# Side-chain substitutions in a minibinder against homogentisate 1,2-dioxygenase

The target was homogentisate 1,2-dioxygenase from Hyphomicrobiales.

Target sequence: MRRTSVLVGLLLLGSAPALAAEEPSGCDKFKWPIDRERAALTAPDRAKLTSGNEFAALPASGFTLTLVAPADAKLPTPPERAPKDSTFAGFTSFKTTPKAGLYTISLSSGAWLDVVQDGHFLKPKAFSGATDCDGIRKTVKFELSASPFVLQISGAKENSISVAILPAE

Starting binder sequence: MDLEVARETAEELLDLIYQVEDDPQPARFDLNKALEQAENEEEFAAYLEAIIRRFERYNDDREIGRKLERVLERYRRFIAQ

Folding the sequences together gives this model.
């Protein structure tokens, strides 16, 4: 006898269950190892910079960026959607040319992260995030060309964020 | 698949998610992946469904959740004809 397709239900029961699941929580929920990124984001010697900072060389460690209201941020390349007024934004630029290759760019808290190189937004290659992991909230892989670039942050809940830029290997 | 309709559907989903999420960029990444990797309309709809279920798991805005479901339902009706 062949299996017959089962009619899916119908009558599921009165109420749909409420969503009970929480956001992914814990350092083990990241899609790749984050030990280097987390160390850079929590290093006590992080440079503290304001939006609009220019790096002459790619920094070896993490840094903290002070953010401002969106109207004051003057992001060099407007994000695809206007940031909400209740959030913070800022940018820093890198005048040196990085070695071309895959990099992780990691943030201490949630925000929209754009990388602008050669006049256009880079598409992320991979994306991972989790809550309840001290020092790191999200990490994104970008393929950088050997060209100067701008890192733009928008949609941040607070006026400060730590950033780390590392070769992914 | 009809890329114009698929892109319009993805943008509508992102607009809804952006209304309520502080950081909608993961949704942008997943929608772009769906547009790049889906081989047909049914697979694209499955990607959209997965994105909506993740939203509903981590966000309790039921009105936006219902709007997301209606966008998916409209797309499924479009491809069923």
């Amino acid at each position: 006898m062949r299996r017959t397709s089962v009619l899916v239900g119908l009558l599921l029961l009165g109420s749909a269950p409420a969503l009970a699941a929480e956001e992914p929580s814990g350092c083990d929920k990241f899609k790749w190892p984050i030990d280097r990124e987390r160390a850079a984001l929590t290093a006590p010697d992080r440079a503290k910079l304001t939006s609009g900072n220019e790096f002459a060389a790619l920094p070896a460690s993490g840094f903290t960026l002070t953010l401002v209201a969106p109207a004051d941020a003057k992001l060099p390349t407007p994000p695809e959607r206007a940031p909400k007024d209740s959030t913070f934004a800022g940018f820093t630029s890198f005048k040196t040319t990085p070695k071309a290759g895959l990099y992780t760019i990691s943030l201490s808290s949630g925000a929209w992260l754009d990388v602008v190189q050669d006049g256009h937004f880079l598409k992320p290659k991979a994306f991972s995030g989790a809550t309840d992991c001290d020092g790191i909230r999200k990490t994104v892989k970008f393929e950088l060309s050997a060209s100067p670039f701008v890192l733009q942050i928008s949609g941040a809940k607070e006026n400060s964020i730590s950033v780390a830029i590392l070769p992914a290997e | 698949m009809d890329l114009e309709v698929a892109r319009e559907t993805a943008e509508e989903l992102l607009d809804l998610i952006y209304q309520v999420e502080d950081d909608p960029q993961p949704a942008r990444f997943d929608l772009n992946k769906a547009l790049e990797q889906a081989e047909n309309e049914e697979e694209f709809a499955a990607y959209l469904e997965a994105i909506i279920r993740r939203f509903e798991r981590y966000n309790d805005d039921r009105e936006i959740g219902r709007k997301l479901e209606r966008v998916l339902e409209r797309y499924r009706r479009f491809i069923a004809q």

All structures and outcomes described here were computed, and none was measured.

## The first helix and the loop after it

Round 1 introduced E21Q/D22E/R62K, and predicted binding was improved over the starting design. Binder position 21 only grazed target K84, before and after, and position 62 had no stable contact. The longer E22 still lay against target K157 but lacked the salt bridge that D22 had made. The binder also shifted, bringing its P26 against target A20 and A21, and its F29 against A20. That extra packing may explain the gain, though no single substitution could be credited. This variant became the current lead.

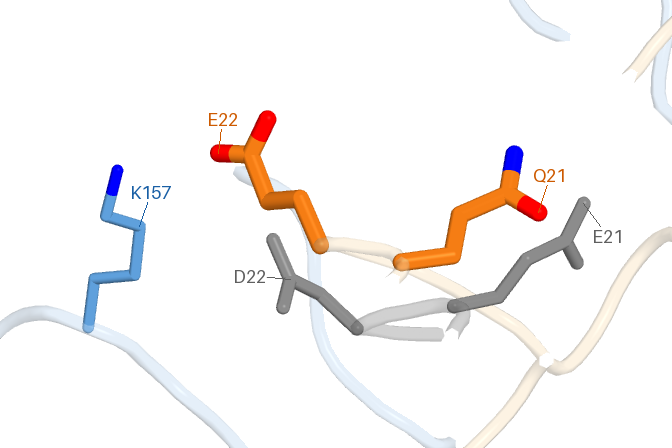
D22E and E21Q are shown with target K157, with old side chains gray, new ones orange and target residues blue. Each close-up shows one of several predicted models, with close polar atoms joined by dashes; only those that persist from model to model count as bonds in the text.

Round 2 tried Y18Q/Y47H, which was expected to be a much weaker binder than the current lead. Binder Y18 had rested against target R81 and W112 and hydrogen-bonded to the backbone of A82, while its own backbone bonded to K84. Glutamine lacks the broad aromatic face that suits such neighbors. Y47 had no stable target contact, so losing Y18 was the likelier cause. The variant had no reliable predicted placement on the target and was dropped.

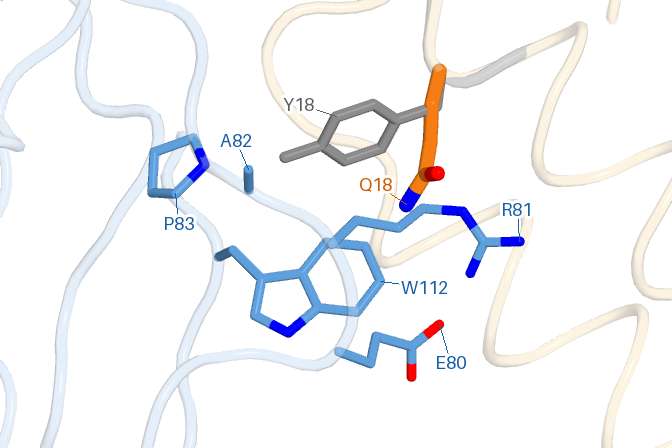
Y18Q is overlaid on the earlier pose beside target E80, R81, A82, P83 and W112.

In round 3, D15N/R54N was predicted to be very harmful. Binder D15 had formed a salt bridge with target R81. R54, on the third helix, had lain along target L19, A21 and E22 and hydrogen-bonded to the A21 backbone. Asparagine removed the charge at both positions and much of the reach at 54. Either loss could explain why no dependable pose emerged, and neither substitution was kept.

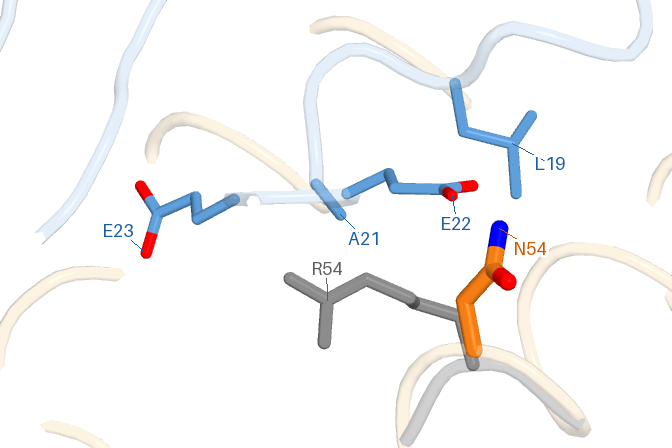
R54N is overlaid on the earlier pose near target L19, A21, E22 and E23.

## The target's L19–E23 loop and its surroundings

Round 4 combined P26G/D30A/D61N, and predicted binding was sharply reduced. Binder P26 had sat against target A20, A21 and F127, whereas D61 had no lasting contact. Binder D30 had touched target L19 and A20 and accepted hydrogen bonds from the backbone of A20 and A21. A carboxylate suits exposed backbone amides, and alanine cannot replace it. This offered one plausible reason for the uncertain pose, and the current lead was retained.

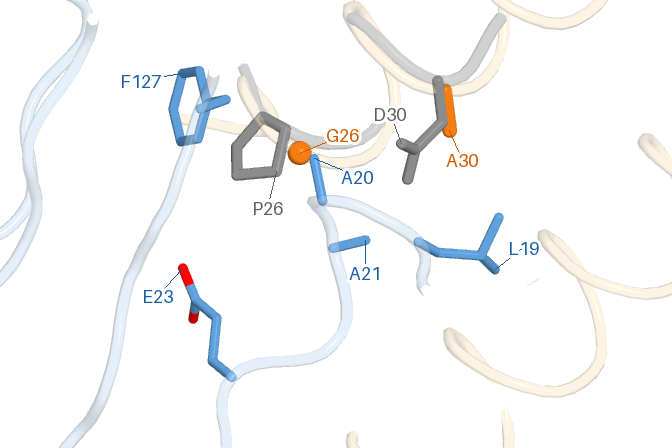
D30A and P26G are placed on the earlier pose with target L19, A20, A21, E23 and F127.

V20I/Y47H, in round 5, was far inferior by the score. Binder V20 had only brushed target K84, and Y47 had no persistent partner, so the contacts did not explain why the complex could no longer be placed with confidence. Y47H had also been present in round 2, raising the possibility that the tyrosine mattered indirectly. The variant was discarded.

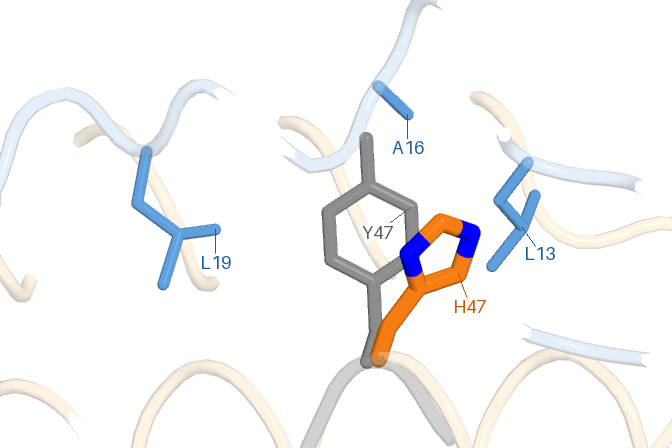
Y47H is superimposed on the earlier pose near target L13, A16 and L19.

## The strands around target W112 and F127

Round 6 made Q25L/Y47E, giving what was expected to be a far weaker binder. Binder Q25 had nestled against target W112, L113 and F127, with hydrogen bonds to the L113 backbone and to K138. Leucine could supply nonpolar surface but neither bond, and might have left those polar groups without partners. Since the second substitution again altered Y47, the blame could not be assigned. The pose was unreliable and the variant was set aside.

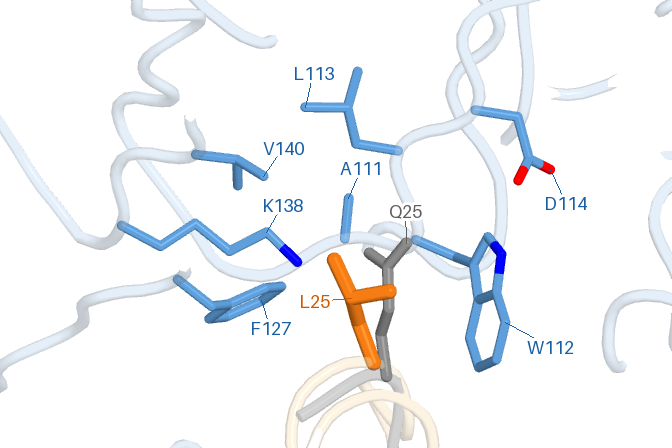
Q25L is overlaid on the earlier pose among target W112, L113, D114, F127 and K138.

With E22Q/F29W/E42F in round 7, predicted binding was greatly reduced. Binder F29 had fitted between target A20 and the stretch P124, K125, A126 and F127, where tryptophan may have been too bulky. E22Q removed a negative charge beside target K157, and E42F put a hydrophobic ring at a position with no stable target contact. No trustworthy pose was available to separate these effects, and the current lead stood.

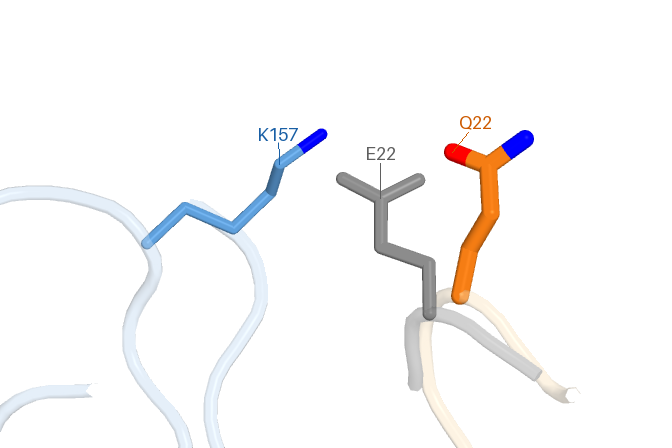
E22Q is shown on the earlier pose next to target K157.

## The rim and center of the interface

Round 8 tested Q19Y/I51V, which was predicted to be strongly harmful. Binder Q19 had bonded to target K84 through its backbone, something tyrosine could in principle also do, and I51 had scarcely reached target L19. These contacts gave little reason for the loss of a well-defined pose. Both substitutions were left behind.

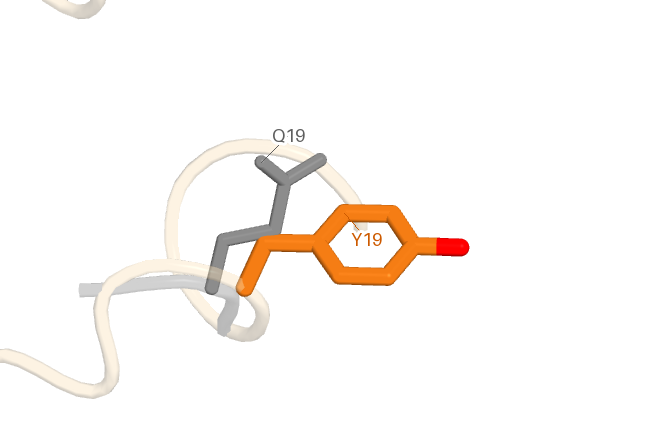
Q19Y is overlaid on the earlier pose, with no target residue near enough to be drawn.

Round 9 brought Q25M/E42D, and the result was much inferior by the score, with no convincing pose. Methionine is flexible and close to glutamine in size, but it cannot reproduce the amide's hydrogen bonds to the target L113 backbone and K138. Binder E42 had no regular target partner. Together with round 6, this suggested that position 25 needed polar bonding as well as packing. Q25 and E42 stayed.

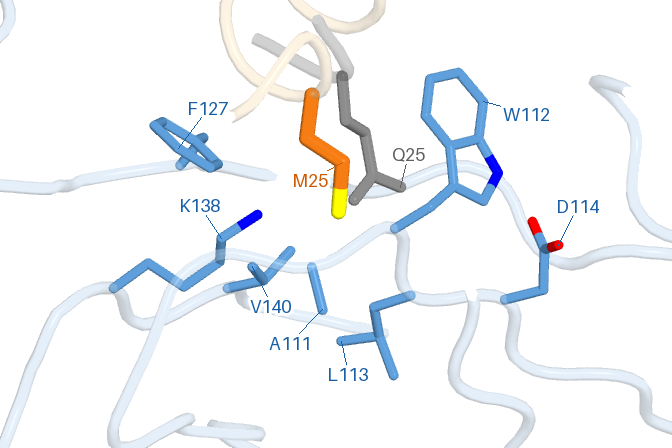
Q25M is shown among target W112, L113, D114, F127 and K138.

In round 10, F29Y/A50G was expected to be a far weaker binder. Tyrosine added only a hydroxyl to the binder ring lying against target A20 and P124 through F127, but that group would need both room and a partner. Binder A50 had made only glancing contact with target L19, although glycine could have loosened the third helix. Either effect might have left the pose uncertain, and the pair was not adopted.

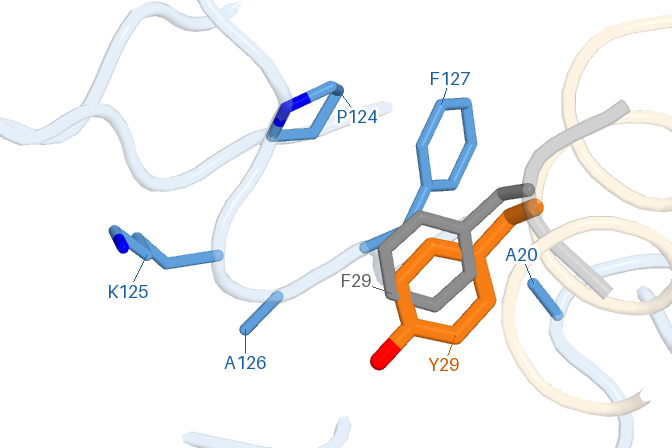
F29Y is placed on the earlier pose against target A20, P124, K125, A126 and F127.

## The target's L19–E23 loop and K84

Round 11 made D30A/R54A, and predicted binding was heavily reduced, with no dependable placement. Both binder residues had lain against target L19 and hydrogen-bonded to the backbone of that loop, D30 at A20 and A21, and R54 at A21. Alanines could make none of those bonds. The result agreed with rounds 3 and 4 in suggesting that polar side chains held this loop, though it did not show which mattered more. The current lead was unchanged.

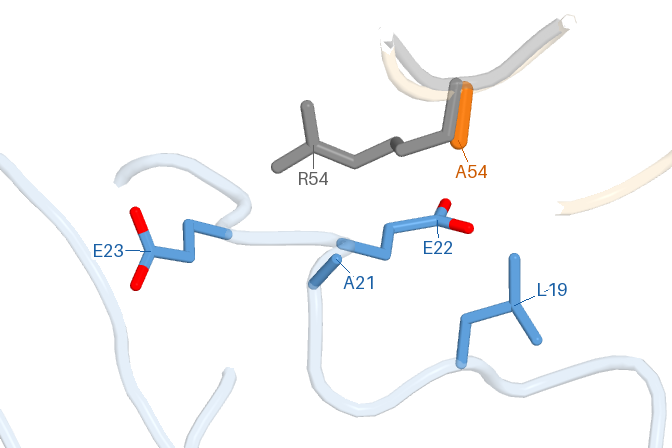
R54A is overlaid on the earlier pose beside target L19, A21, E22 and E23.

Q19F/K33Q, in round 12, was superior by the score. Binder F19 packed against target K84, whose long hydrocarbon stem suits an aromatic ring, while position 33 remained without a stable contact. As the pose shifted, binder Q21 made a backbone hydrogen bond to K84 in place of the one from position 19. Binder R54 exchanged its bond to the target A21 backbone for a salt bridge with target E22.

The similar tyrosine had fared poorly in round 8, so either its hydroxyl or the accompanying substitutions may have made the difference. Q19F/K33Q was carried forward in the current lead.

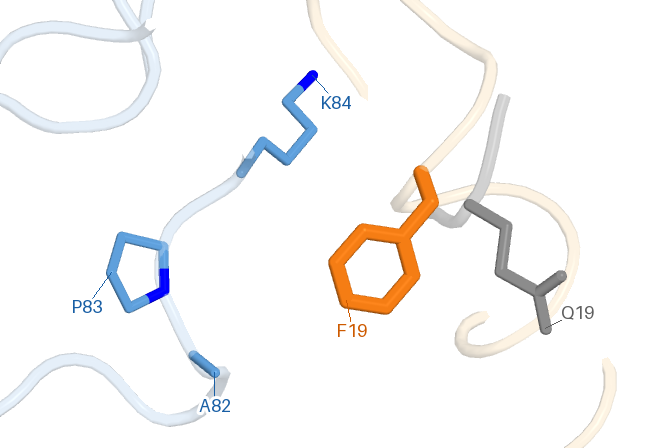
Q19F is shown with target A82, P83 and K84.

## Around target R81 and E22

Round 13 tried D15E/R54K, which was predicted to be severely harmful. Both substitutions preserved charge at binder positions that had formed salt bridges, D15 with target R81 and R54 with target E22. However, glutamate reaches farther than aspartate, and lysine lacks arginine's flat, multiply bonding tip. The loss of a credible pose suggested that geometry mattered in at least one of these places. The pair was dropped.

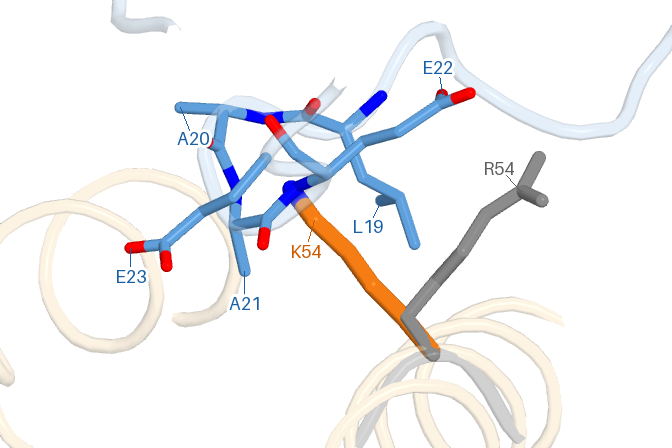
R54K is superimposed on the earlier pose near target L19 through E23.

Round 14 introduced L14W/D15Y/P24L, and predicted binding was again drastically reduced. Binder L14 and D15 had met target R81 through packing and a salt bridge, respectively, and P24 had rested on target W112. The larger side chains removed the acid and may have crowded this patch, while losing proline could have changed the start of the second helix. The pose was unresolved, and none was kept.

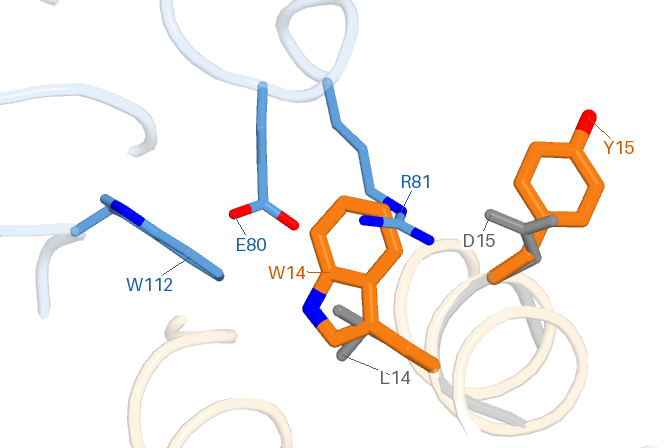
L14W and D15Y are overlaid on the earlier pose with target E80, R81 and W112.

## The second helix against target A20 and F127

In round 15, P26G/R57K was expected to be a stronger binder than the current lead. Glycine only skimmed target A20, A21 and F127, where proline had packed, and binder position 57 had no stable contact either way. The pose shifted, and binder E22 gained a salt bridge with target R137. A smaller, more flexible residue may have allowed that adjustment, although R57K could have contributed. P26G was evidently tolerable here, which pointed toward D30A or D61N as the trouble in round 4. This variant became the current lead.

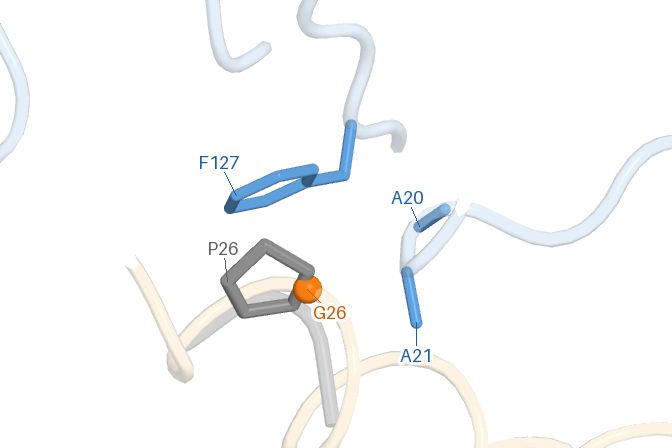
P26G is shown beside target A20, A21 and F127.

F29D/N32D, in round 16, was markedly inferior by the score and had no reliable pose. Aspartate replaced the binder ring that had covered target A20 and P124 through F127 with a small, charged group, while N32 had no lasting contact. Lost nonpolar packing was the likeliest explanation, and nearby target lysines apparently did not compensate. The substitutions were not kept.

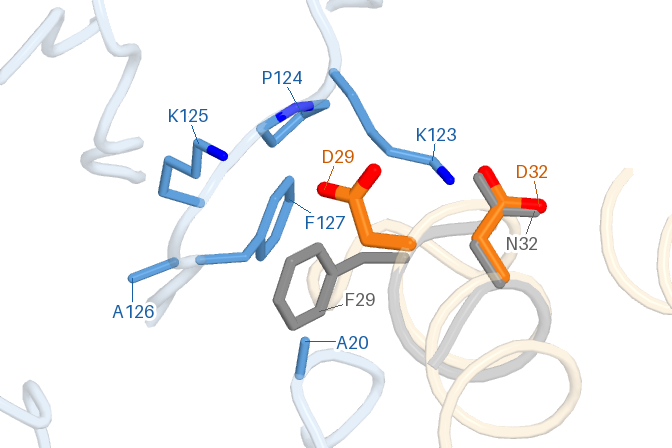
F29D and N32D are placed on the earlier pose near target A20 and K123 through F127.

## The interface as a whole

The best design came from round 15 and carried Q19F/E21Q/D22E/P26G/K33Q/R57K/R62K. It was far superior to the starting design by the score, and its interface was predicted with confidence.

Final binder sequence: MDLEVARETAEELLDLIYFVQEDPQGARFDLNQALEQAENEEEFAAYLEAIIRRFEKYNDDKEIGRKLERVLERYRRFIAQ

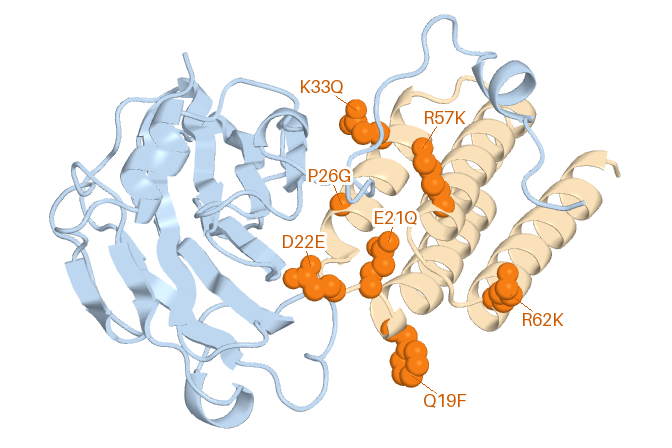
The whole final complex is shown with the target pale blue, the binder pale orange and the side chains that differ from the start as orange spheres.

The predictions favored a center built on binder Y18, Q25 and F29. Position 18 appeared to want an aromatic ring with a hydroxyl, to meet target R81, W112 and the A82 backbone. Position 25 suited an amide that bonded to the target L113 backbone and K138, and position 29 a plain phenyl ring against target P124 through F127. Binder L14 and P24 added compact nonpolar contacts with target R81 and W112.

Around that center, the favored design had acids at binder positions 11 and 15 for target R81, at 22 for R137, at 23 for K138 and at 36 for K123, while binder R28 paired with target E80. Binder D30 bonded to the backbone of the target's L19–E23 loop, and the long R54 and aromatic Y58 lay along it. The predicted gains came with changes at the edges, at binder positions 19, 21, 22 and 26, each time accompanied by a shift in pose.

The predictions argued against nonpolar replacements for binder Q25, larger or more polar ones for F29, added bulk beside target R81, and changes to Y18, D15, D30 or R54, even charge-preserving ones at 15 and 54. Y47 also seemed safer left alone. Because every round combined substitutions, these preferences remained inferences about individual positions.